Designing an antibody against a DUF4259 domain-containing protein

The target is a DUF4259 domain-containing protein from Pirellulaceae: MGAWGYEIFDNDTACDWLDSLTVCDDLSWIETTLETSINAEDHLDVDQASEALAACEAIAHLRGRPGLHEASLDQLNRWVDRHKHLNTDHLVPLATQALARITSDDCQLKQQWQQTDQFEQWVATVEDVGRRIV

The starting antibody Fv, numbered sequentially along each chain, is: VH: QVQLLESGGGLVQPGRSLRLSCAASGFTLDRRSMHWVRQPPGKGLEWVSGSWPLGSPIVYADSVKGRFTISRDSAKNSLHLQMNSLRVEDTALYYCAKLKRKISGGGFLVRFFDIWGQGTMVTVSS VL: AIRMTQSPSSLSASVGDRVTITCRASQSIYSDLNWYQQKPGKAPNLLIYAASSLQSGVPSRFSGSGSGTDFTLTISSLQPEDFATYYCQQVDRVPYTFGGGTKVEIK

Predicted structure:
């Protein structure tokens, strides 16, 4: 999994997702990421959930509410600065649906954190980004 | 020992098509950002196209957009470039290259092309 | 697309000389600039990434500096194996544009 903490970009999957975002000129990568997580069959896997959380943080940045731990992400900030003119209202319901899936019992990322003494911190991270996207 | 080996170049007339292949060994392409870079004879390097992993964006230089298609074949561990409607100005040595990423703490990404093939020559002339 | 203007297009120098090559971006690319060396008949080889970071295995006589729009590659004491063409490349945003190259020739 390549993770070193419970914050949104504390894993390789989220950082790879960010690399892909930086080459996009519109919101479509964010939209596709969220739709993939919403529509995942059977279960939501660790990579899909990690990418969806990264997409939620990108939305929070676009809406002017970056997370404390994410506010210094240089490449995200540069991308957001170039795209803050785009309308993000349609992303809010998509992100809300994705977060509901991430916090559900069929999410494998949640199941993994439940096995650790950091589960409450992870939950707080997910809830925090959820408050910042509205 | 990681290697990239391009093939499929040749002499073709303007308006025709050619398909380039790039075989990777020593690593799998699936999670790598893979690109085509070309160099006309006696001239400089020009980035042509990039494919980011896992259904990520595919991006083309304006000079080839609509004519060239980059793709991957996971089973063969290969990258491809379908070149349609070729023009004389597409004449170049075509390199396959891997974009290396280094991630620092806090998610800062550094990018560079670390592995290159030796290139395959495409000549477009009447 | 970001234009990368590289100067000079060619230069002649003697072994032991200090060589300076410049690269200017048409807009800020922060520090997202790479330097490559290319010898005839060979693929490019990375020297410097992130404007100033030396790639593993590259001799310490190579150094890079700059940020924003203006960047410099320096060879502190030119060696016979350094006669090659040098390219800068921005990787801030696609298309990943190269400079026009600087051919370094023996005097």
């Amino acid at each position: 999994m390549g993770a070193w903490g419970y914050e949104i970009f504390d894993n390789d999957t989220a950082c790879d997702w960010l690399d892909s975002l930086t080459v996009c000129d519109d919101l479509s990568w964010i939209e596709t990421t969220l739709e993939t997580s919403i529509n995942a069959e059977d279960h939501l896997d660790v990579d899909q959930a990690s990418e969806a959380l990264a997409a939620c943080e990108a939305i929070a940045h676009l809406r002017g509410r970056p997370g404390l731990h994410e506010a210094s992400l240089d490449q995200l900030n540069r991308w957001v600065d170039r795209h803050k003119h785009l309308n993000t209202d349609h992303l809010v319901p998509l992100a809300t649906q994705a977060l509901a899936r991430i916090t559900s019992d069929d999410c494998q990322l949640k199941q993994q954190w439940q096995q650790t003494d950091q589960f409450e911190q992870w939950v707080a991270t997910v809830e925090d980004v959820g408050r910042r996207i509205v | 020992q990681v290697q990239l080996l391009e093939s499929g170049g040749g002499l073709v007339q303007p308006g025709r098509s050619l398909r380039l292949s790039c075989a990777a060994s020593g690593f799998t392409l699936d999670r790598r950002s893979m690109h085509w870079v070309r160099q006309p004879p006696g001239k400089g390097l020009e980035w042509v196209s990039g494919s980011w992993p896992l259904g990520s964006p595919i991006v083309y230089a304006d000079s080839v957009k609509g004519r060239f298609t980059i793709s991957r074949d996971s089973a063969k561990n290969s990258l491809h470039l379908q070149m349609n409607s070729l023009r004389v100005e597409d004449t170049a040595l075509y390199y396959c290259a891997k974009l290396k990423r280094k991630i620092s703490g806090g998610g800062f990404l550094v990018r560079f092309f670390d592995i290159w093939g030796q290139g395959t020559m495409v000549t477009v002339s009447s | 697309a970001i234009r990368m203007t590289q100067s000079p297009s060619s230069l002649s120098a003697s072994v032991g000389d200090r060589v300076t090559i410049t690269c200017r971006a048409s807009q800020s690319i922060y520090s997202d600039l790479n330097w490559y060396q290319q010898k005839p008949g060979k693929a490019p080889n990375l020297l410097i990434y992130a404007a100033s970071s030396l790639q593993s295995g590259v001799p310490s006589r190579f150094s890079g500096s700059g940020s924003g729009t203006d960047f410099t590659l320096t060879i502190s004491s030119l060696q016979p194996e350094d006669f090659a063409t040098y390219y800068c490349q921005q990787v801030d945003r696609v298309p990943y544009t190269f400079g026009g190259g600087t051919k370094v020739e023996i005097k």

All structures and binding changes here are computed predictions, and none was measured in the lab.

The first round tries heavy-chain G55F, at a CDR-H2 glycine that only grazes target W29. Does the antibody attach better than its parent, the best design so far? No, it is predicted to attach less well. The variant has no reliable pose, so its contacts are unknown. The loop may lack room for a ring or need glycine's flexible backbone.

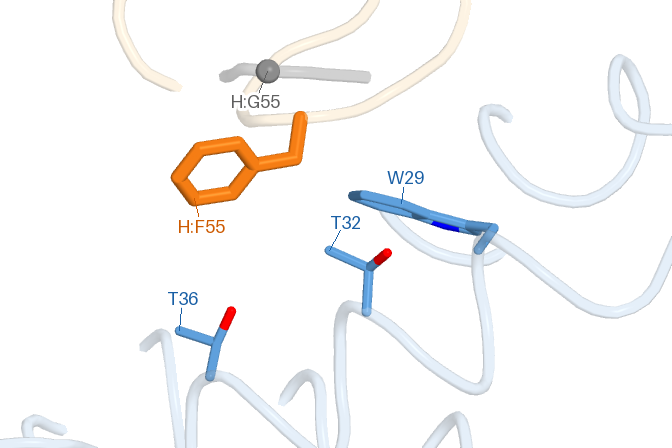
Heavy-chain G55F near target W29, T32 and T36, with the old side chain in gray, the new one in orange and target residues in blue. Dashes in these pictures mark polar contacts in a single prediction; a bond that most other predictions lack is treated as absent in the text.

The next round pairs heavy-chain W52R and R101K. In CDR-H2, W52 hydrogen-bonds to target D19 and rests on V23, while R101 in CDR-H3 forms a salt bridge with target D16. Is this version a better binder? No, the two are predicted to be on par, and the parent stays. R52 bridges to target D19 and still rests on V23, K101 bridges to target D16 and D19, and heavy-chain R31 reaches target D47. Lost contacts, including the hydrogen bond from heavy-chain S56 to target S20, may offset these gains.

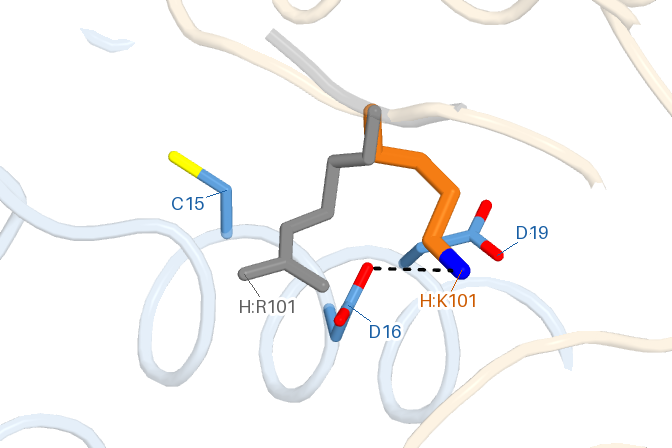
Heavy-chain R101K beside target C15, D16 and D19, with the old binder laid onto the new pose.

Would heavy-chain G55D, an acid in place of the glycine that brushes target W29, hurt how the antibody sticks? Yes, it is predicted to hurt, and no dependable pose emerges. Since phenylalanine and aspartate both fare poorly despite their different chemistry, the loss of glycine itself is a plausible cause.

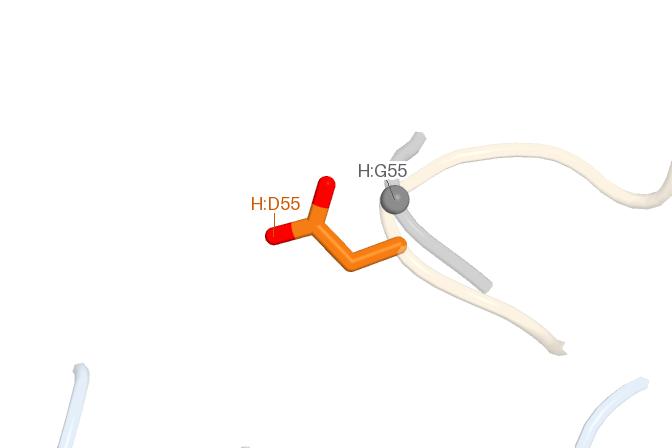
Heavy-chain G55D, with no target residue close enough to be drawn.

Heavy-chain S56 in CDR-H2 hydrogen-bonds to target S20, and light-chain D92 in CDR-L3 forms salt bridges with target R78 and R82. What happens to binding with heavy-chain S56I and light-chain D92H together? Predicted binding is impaired, and the pose is uncertain. Isoleucine has no hydroxyl and histidine no negative charge, so either replacement could be responsible.

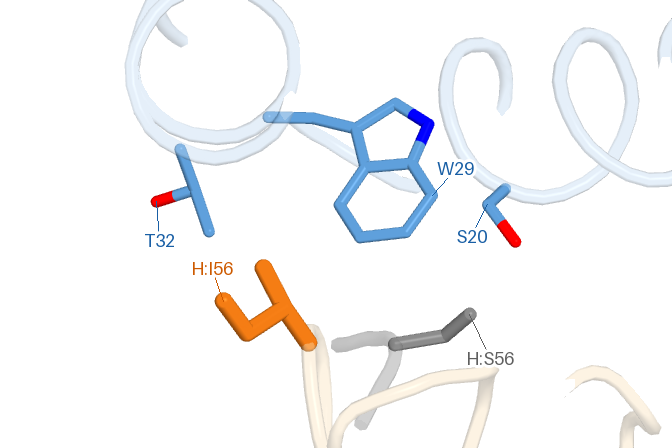
Heavy-chain S56I with target S20, W29 and T32.

Light-chain Y30 in CDR-L1 lies against target R78. Is Y30L likely to hurt the interaction? Yes, the prediction is that it does. There is no trustworthy pose to inspect, but a tyrosine ring offers arginine a broad, electron-rich face, which a branched leucine probably cannot imitate.

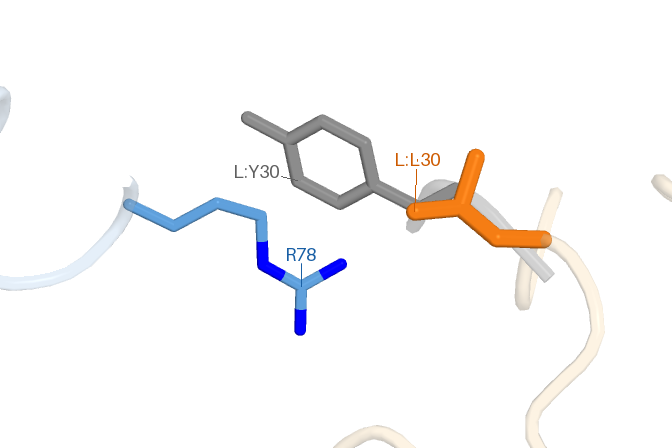
Light-chain Y30L beside target R78.

Heavy-chain G107N changes a CDR-H3 glycine that skims target L73, and light-chain D92N changes the partner of target R78 and R82. Would the pair tighten or loosen the grip? It is expected to loosen it, and the antibody finds no convincing placement. Asparagine keeps roughly the shape of aspartate without its charge, which hints that the charge matters, although losing the glycine could also explain the result.

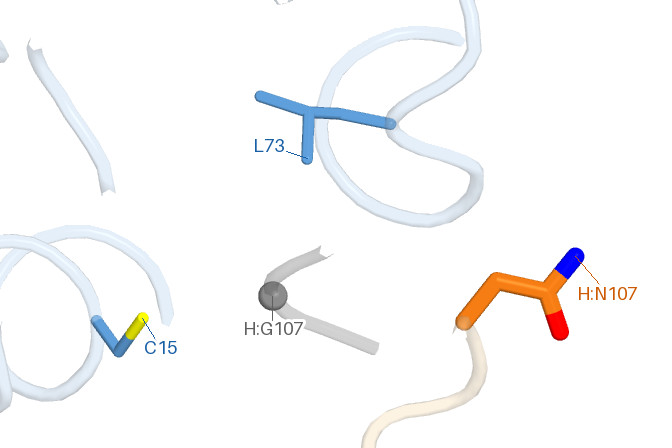
Heavy-chain G107N near target C15 and L73, with the variant laid onto the earlier design's pose.

The neighboring heavy-chain G106 also makes only glancing contact with target L73. Does the antibody attach better after G106P? No, it is predicted to attach about as before, so the parent is retained. The proline has no lasting target contact. Heavy-chain G107 gains a backbone hydrogen bond with target D74, and heavy-chain S56 trades its bond to target S20 for packing on W29. This spot seems to tolerate a stiffer backbone.

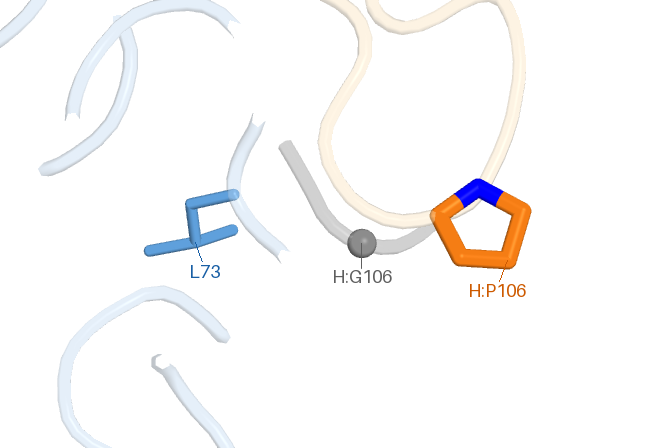
Heavy-chain G106P near target L73.

Heavy-chain P53V in CDR-H2 and L99K in CDR-H3 replace residues that have no steady hold on the target. Is this version a better binder than the parent? Yes, it is predicted to be far better, and it becomes the new parent. V53 packs against target D16, and K99 forms a salt bridge with target D19. Heavy-chain R31 also pairs with target D47 and E51, while heavy-chain S56 lets go of target S20. Lysine plausibly suits this acidic surface, and valine may let its loop settle differently, but their shares of the gain cannot be separated.

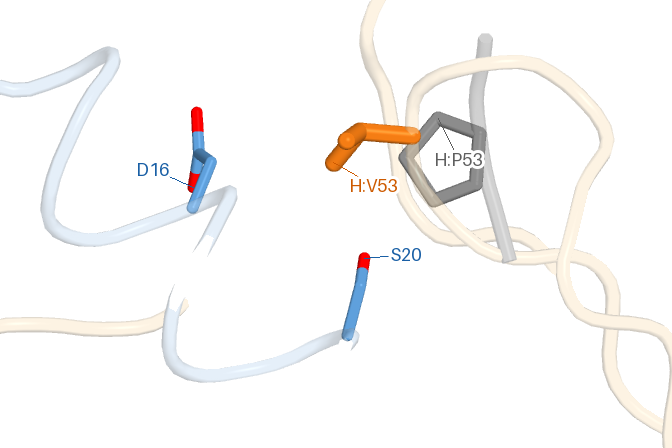
Heavy-chain P53V beside target D16 and S20.

Heavy-chain S33 in CDR-H1 sits just within reach of target D19. Would S33R hurt how the antibody sticks? Yes, it is predicted to hurt badly, leaving no reliable pose. Heavy-chain K99 and R111 already pair with target D19, so another long, positive side chain may crowd or repel them.

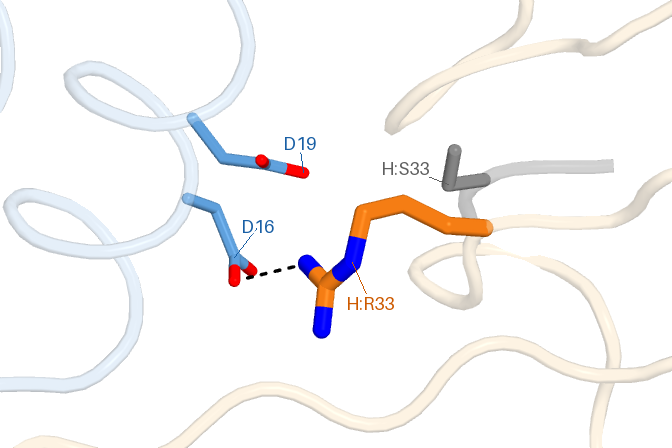
Heavy-chain S33R near target D16 and D19.

Heavy-chain L54 in CDR-H2 packs against target W29, and F108 in CDR-H3 against target D74. How does binding respond to L54D with F108S? Predicted binding improves, and both replacements pass into the parent. S108 hydrogen-bonds to target D74, and a hydroxyl is plausibly a better partner for a carboxylate than an oily ring is. D54 lands near the like charge of target E51, which looks unfavorable. The serine offers the easier explanation, but neither replacement is tested alone.

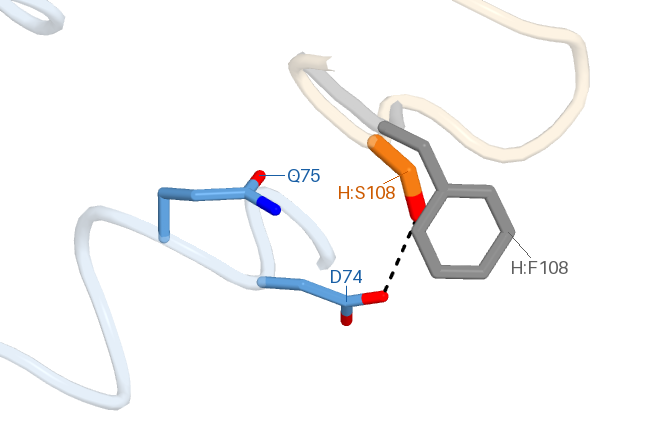
Heavy-chain F108S with target D74 and Q75.

In this parent, heavy-chain W52 covers target D19, S20 and V23, while heavy-chain R101 bridges to target D12 and D16 and leans on C15. Are W52I and R101D likely to hurt the interaction? Yes, the modelled loss is large. I52 no longer reaches target V23, and D101 puts a negative charge beside target D16 and D19. New salt bridges from heavy-chain R32 and K100 do not make up for it. Repulsion is a likely cause, consistent with the earlier tolerance of lysine at 101, though the smaller residue at 52 may contribute.

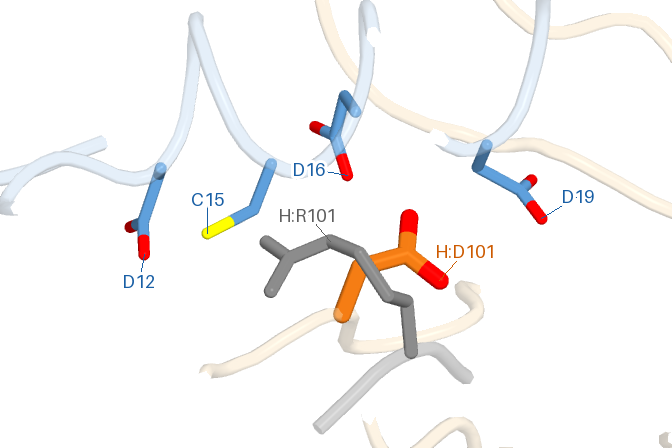
Heavy-chain R101D among target D12, C15, D16 and D19.

Heavy-chain R111 in CDR-H3 forms a salt bridge with target D19 and a hydrogen bond with T22, and light-chain Y30 lies on target R78. Would heavy-chain R111Q with light-chain Y30D tighten or loosen the grip? The predicted grip loosens greatly, and the pose is in doubt. Glutamine cannot keep the salt bridge, and aspartate gives up the ring, even if its charge might suit an arginine. Either loss could account for the drop.

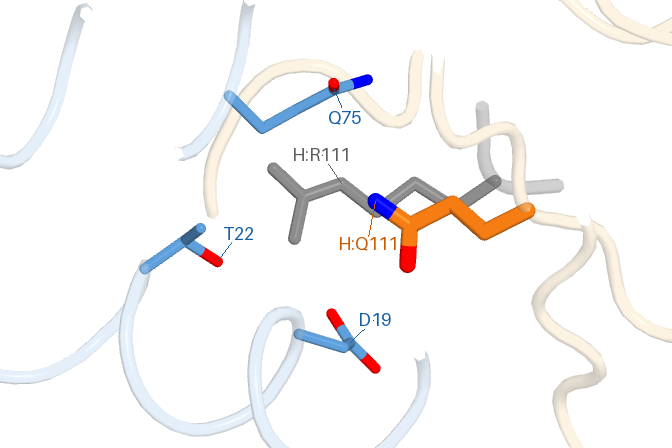
Heavy-chain R111Q near target D19, T22 and Q75.

Light-chain Y30 and D92 both meet target R78, by packing and by a salt bridge respectively. Does the antibody attach better after Y30H and D92W? No, it is predicted to attach far less well, with no credible pose. Histidine keeps a ring, though a smaller one, and tryptophan puts neutral bulk where the acid was. Together they probably disrupt the hold on that arginine.

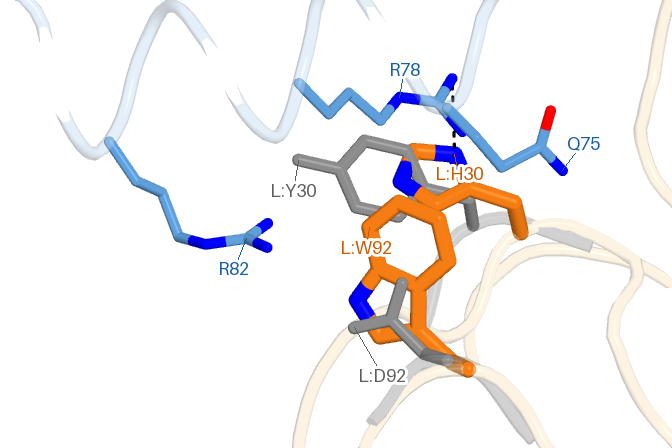
Light-chain D92W and Y30H with target Q75, R78 and R82.

Heavy-chain V59 in CDR-H2 rests against target V23. Is the V59W version a better binder? No, it is predicted to be a poorer one. The tryptophan still packs on target V23 and even adds a hydrogen bond to its backbone, so the contacts do not explain the loss.

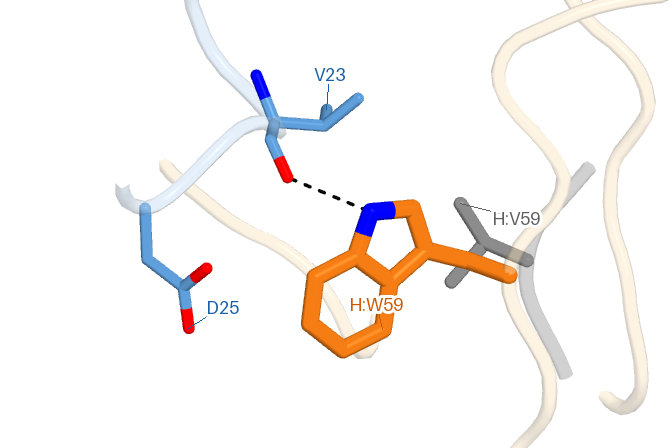
Heavy-chain V59W beside target V23 and D25.

Heavy-chain I103 in CDR-H3 packs against target C15. Would I103L hurt how the antibody sticks? No, it is predicted to help, and the variant becomes the parent. Leucine keeps the contact with target C15. Around it, heavy-chain R101 and R111 settle against target D19 and heavy-chain G107 gains a backbone hydrogen bond with target D74, although R111 loses its bond to target T22. Moving the side chain's branch point outward may let the loop seat more comfortably.

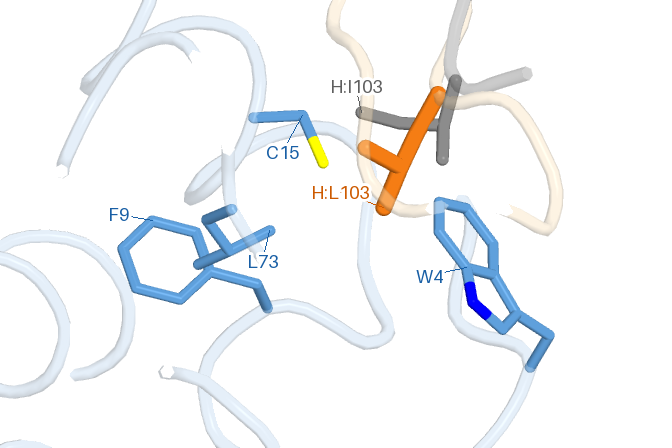
Heavy-chain I103L with target W4, F9, C15 and L73.

Light-chain D92 still forms its salt bridge with target R78. What does D92F alone do to binding? Predicted binding is severely impaired. The phenylalanine hardly reaches target R78, and the salt bridge is gone. This round isolates position 92 and suggests that its negative charge matters, in keeping with the histidine, asparagine and tryptophan variants.

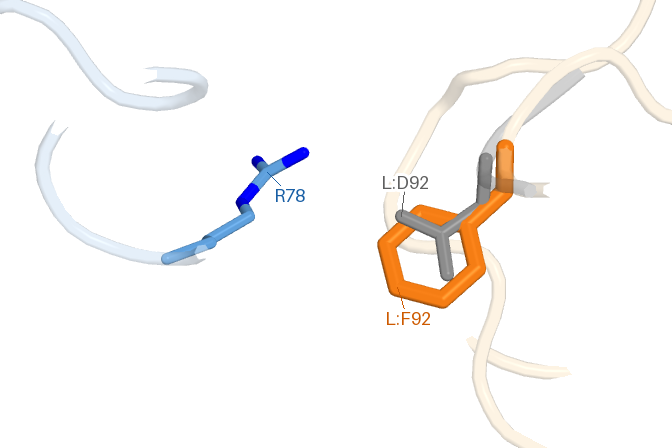
Light-chain D92F beside target R78.

The best design overall carries heavy-chain P53V, L54D, L99K, I103L and F108S. It has a confidently modelled interface and is predicted to bind far better than the starting antibody. Its sequence is: VH: QVQLLESGGGLVQPGRSLRLSCAASGFTLDRRSMHWVRQPPGKGLEWVSGSWVDGSPIVYADSVKGRFTISRDSAKNSLHLQMNSLRVEDTALYYCAKKKRKLSGGGSLVRFFDIWGQGTMVTVSS VL: AIRMTQSPSSLSASVGDRVTITCRASQSIYSDLNWYQQKPGKAPNLLIYAASSLQSGVPSRFSGSGSGTDFTLTISSLQPEDFATYYCQQVDRVPYTFGGGTKVEIK

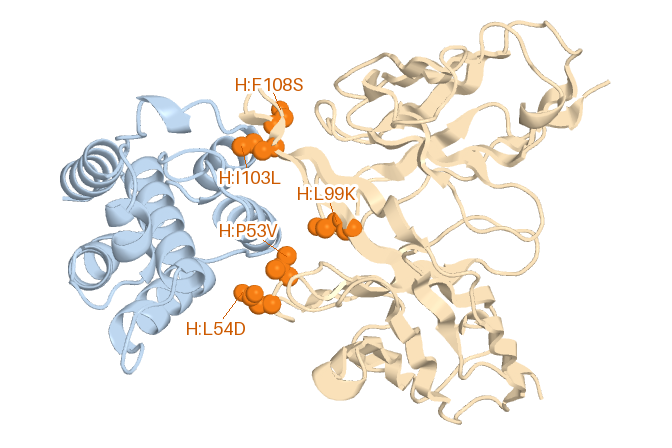
The whole final complex, with the target in pale blue, the binder in pale orange and the side chains that differ from the start as orange spheres.

The predictions favor positive side chains facing the target's acidic helix: heavy-chain K99 and R111 at target D19, and heavy-chain R101 at target D12 and D16. Heavy-chain R31 similarly meets target D47 and E51. Around these charges, the favored design places leucines at heavy-chain 103 and 109 against target C15, heavy-chain W52 and a compact V59 against target V23, and a small, polar heavy-chain S108 at target D74. Target R78 calls for the opposite charge, with aspartates at light-chain 32 and 92 and a tyrosine ring at light-chain 30.

The predictions argue against replacing light-chain D92, light-chain Y30 or heavy-chain G55, against bulky side chains at heavy-chain 33 and 59, and probably against an acid at heavy-chain 101. They favor matching each patch's charge only where the side chain also fits, since an extra charge or hydrogen bond does not by itself improve modelled binding.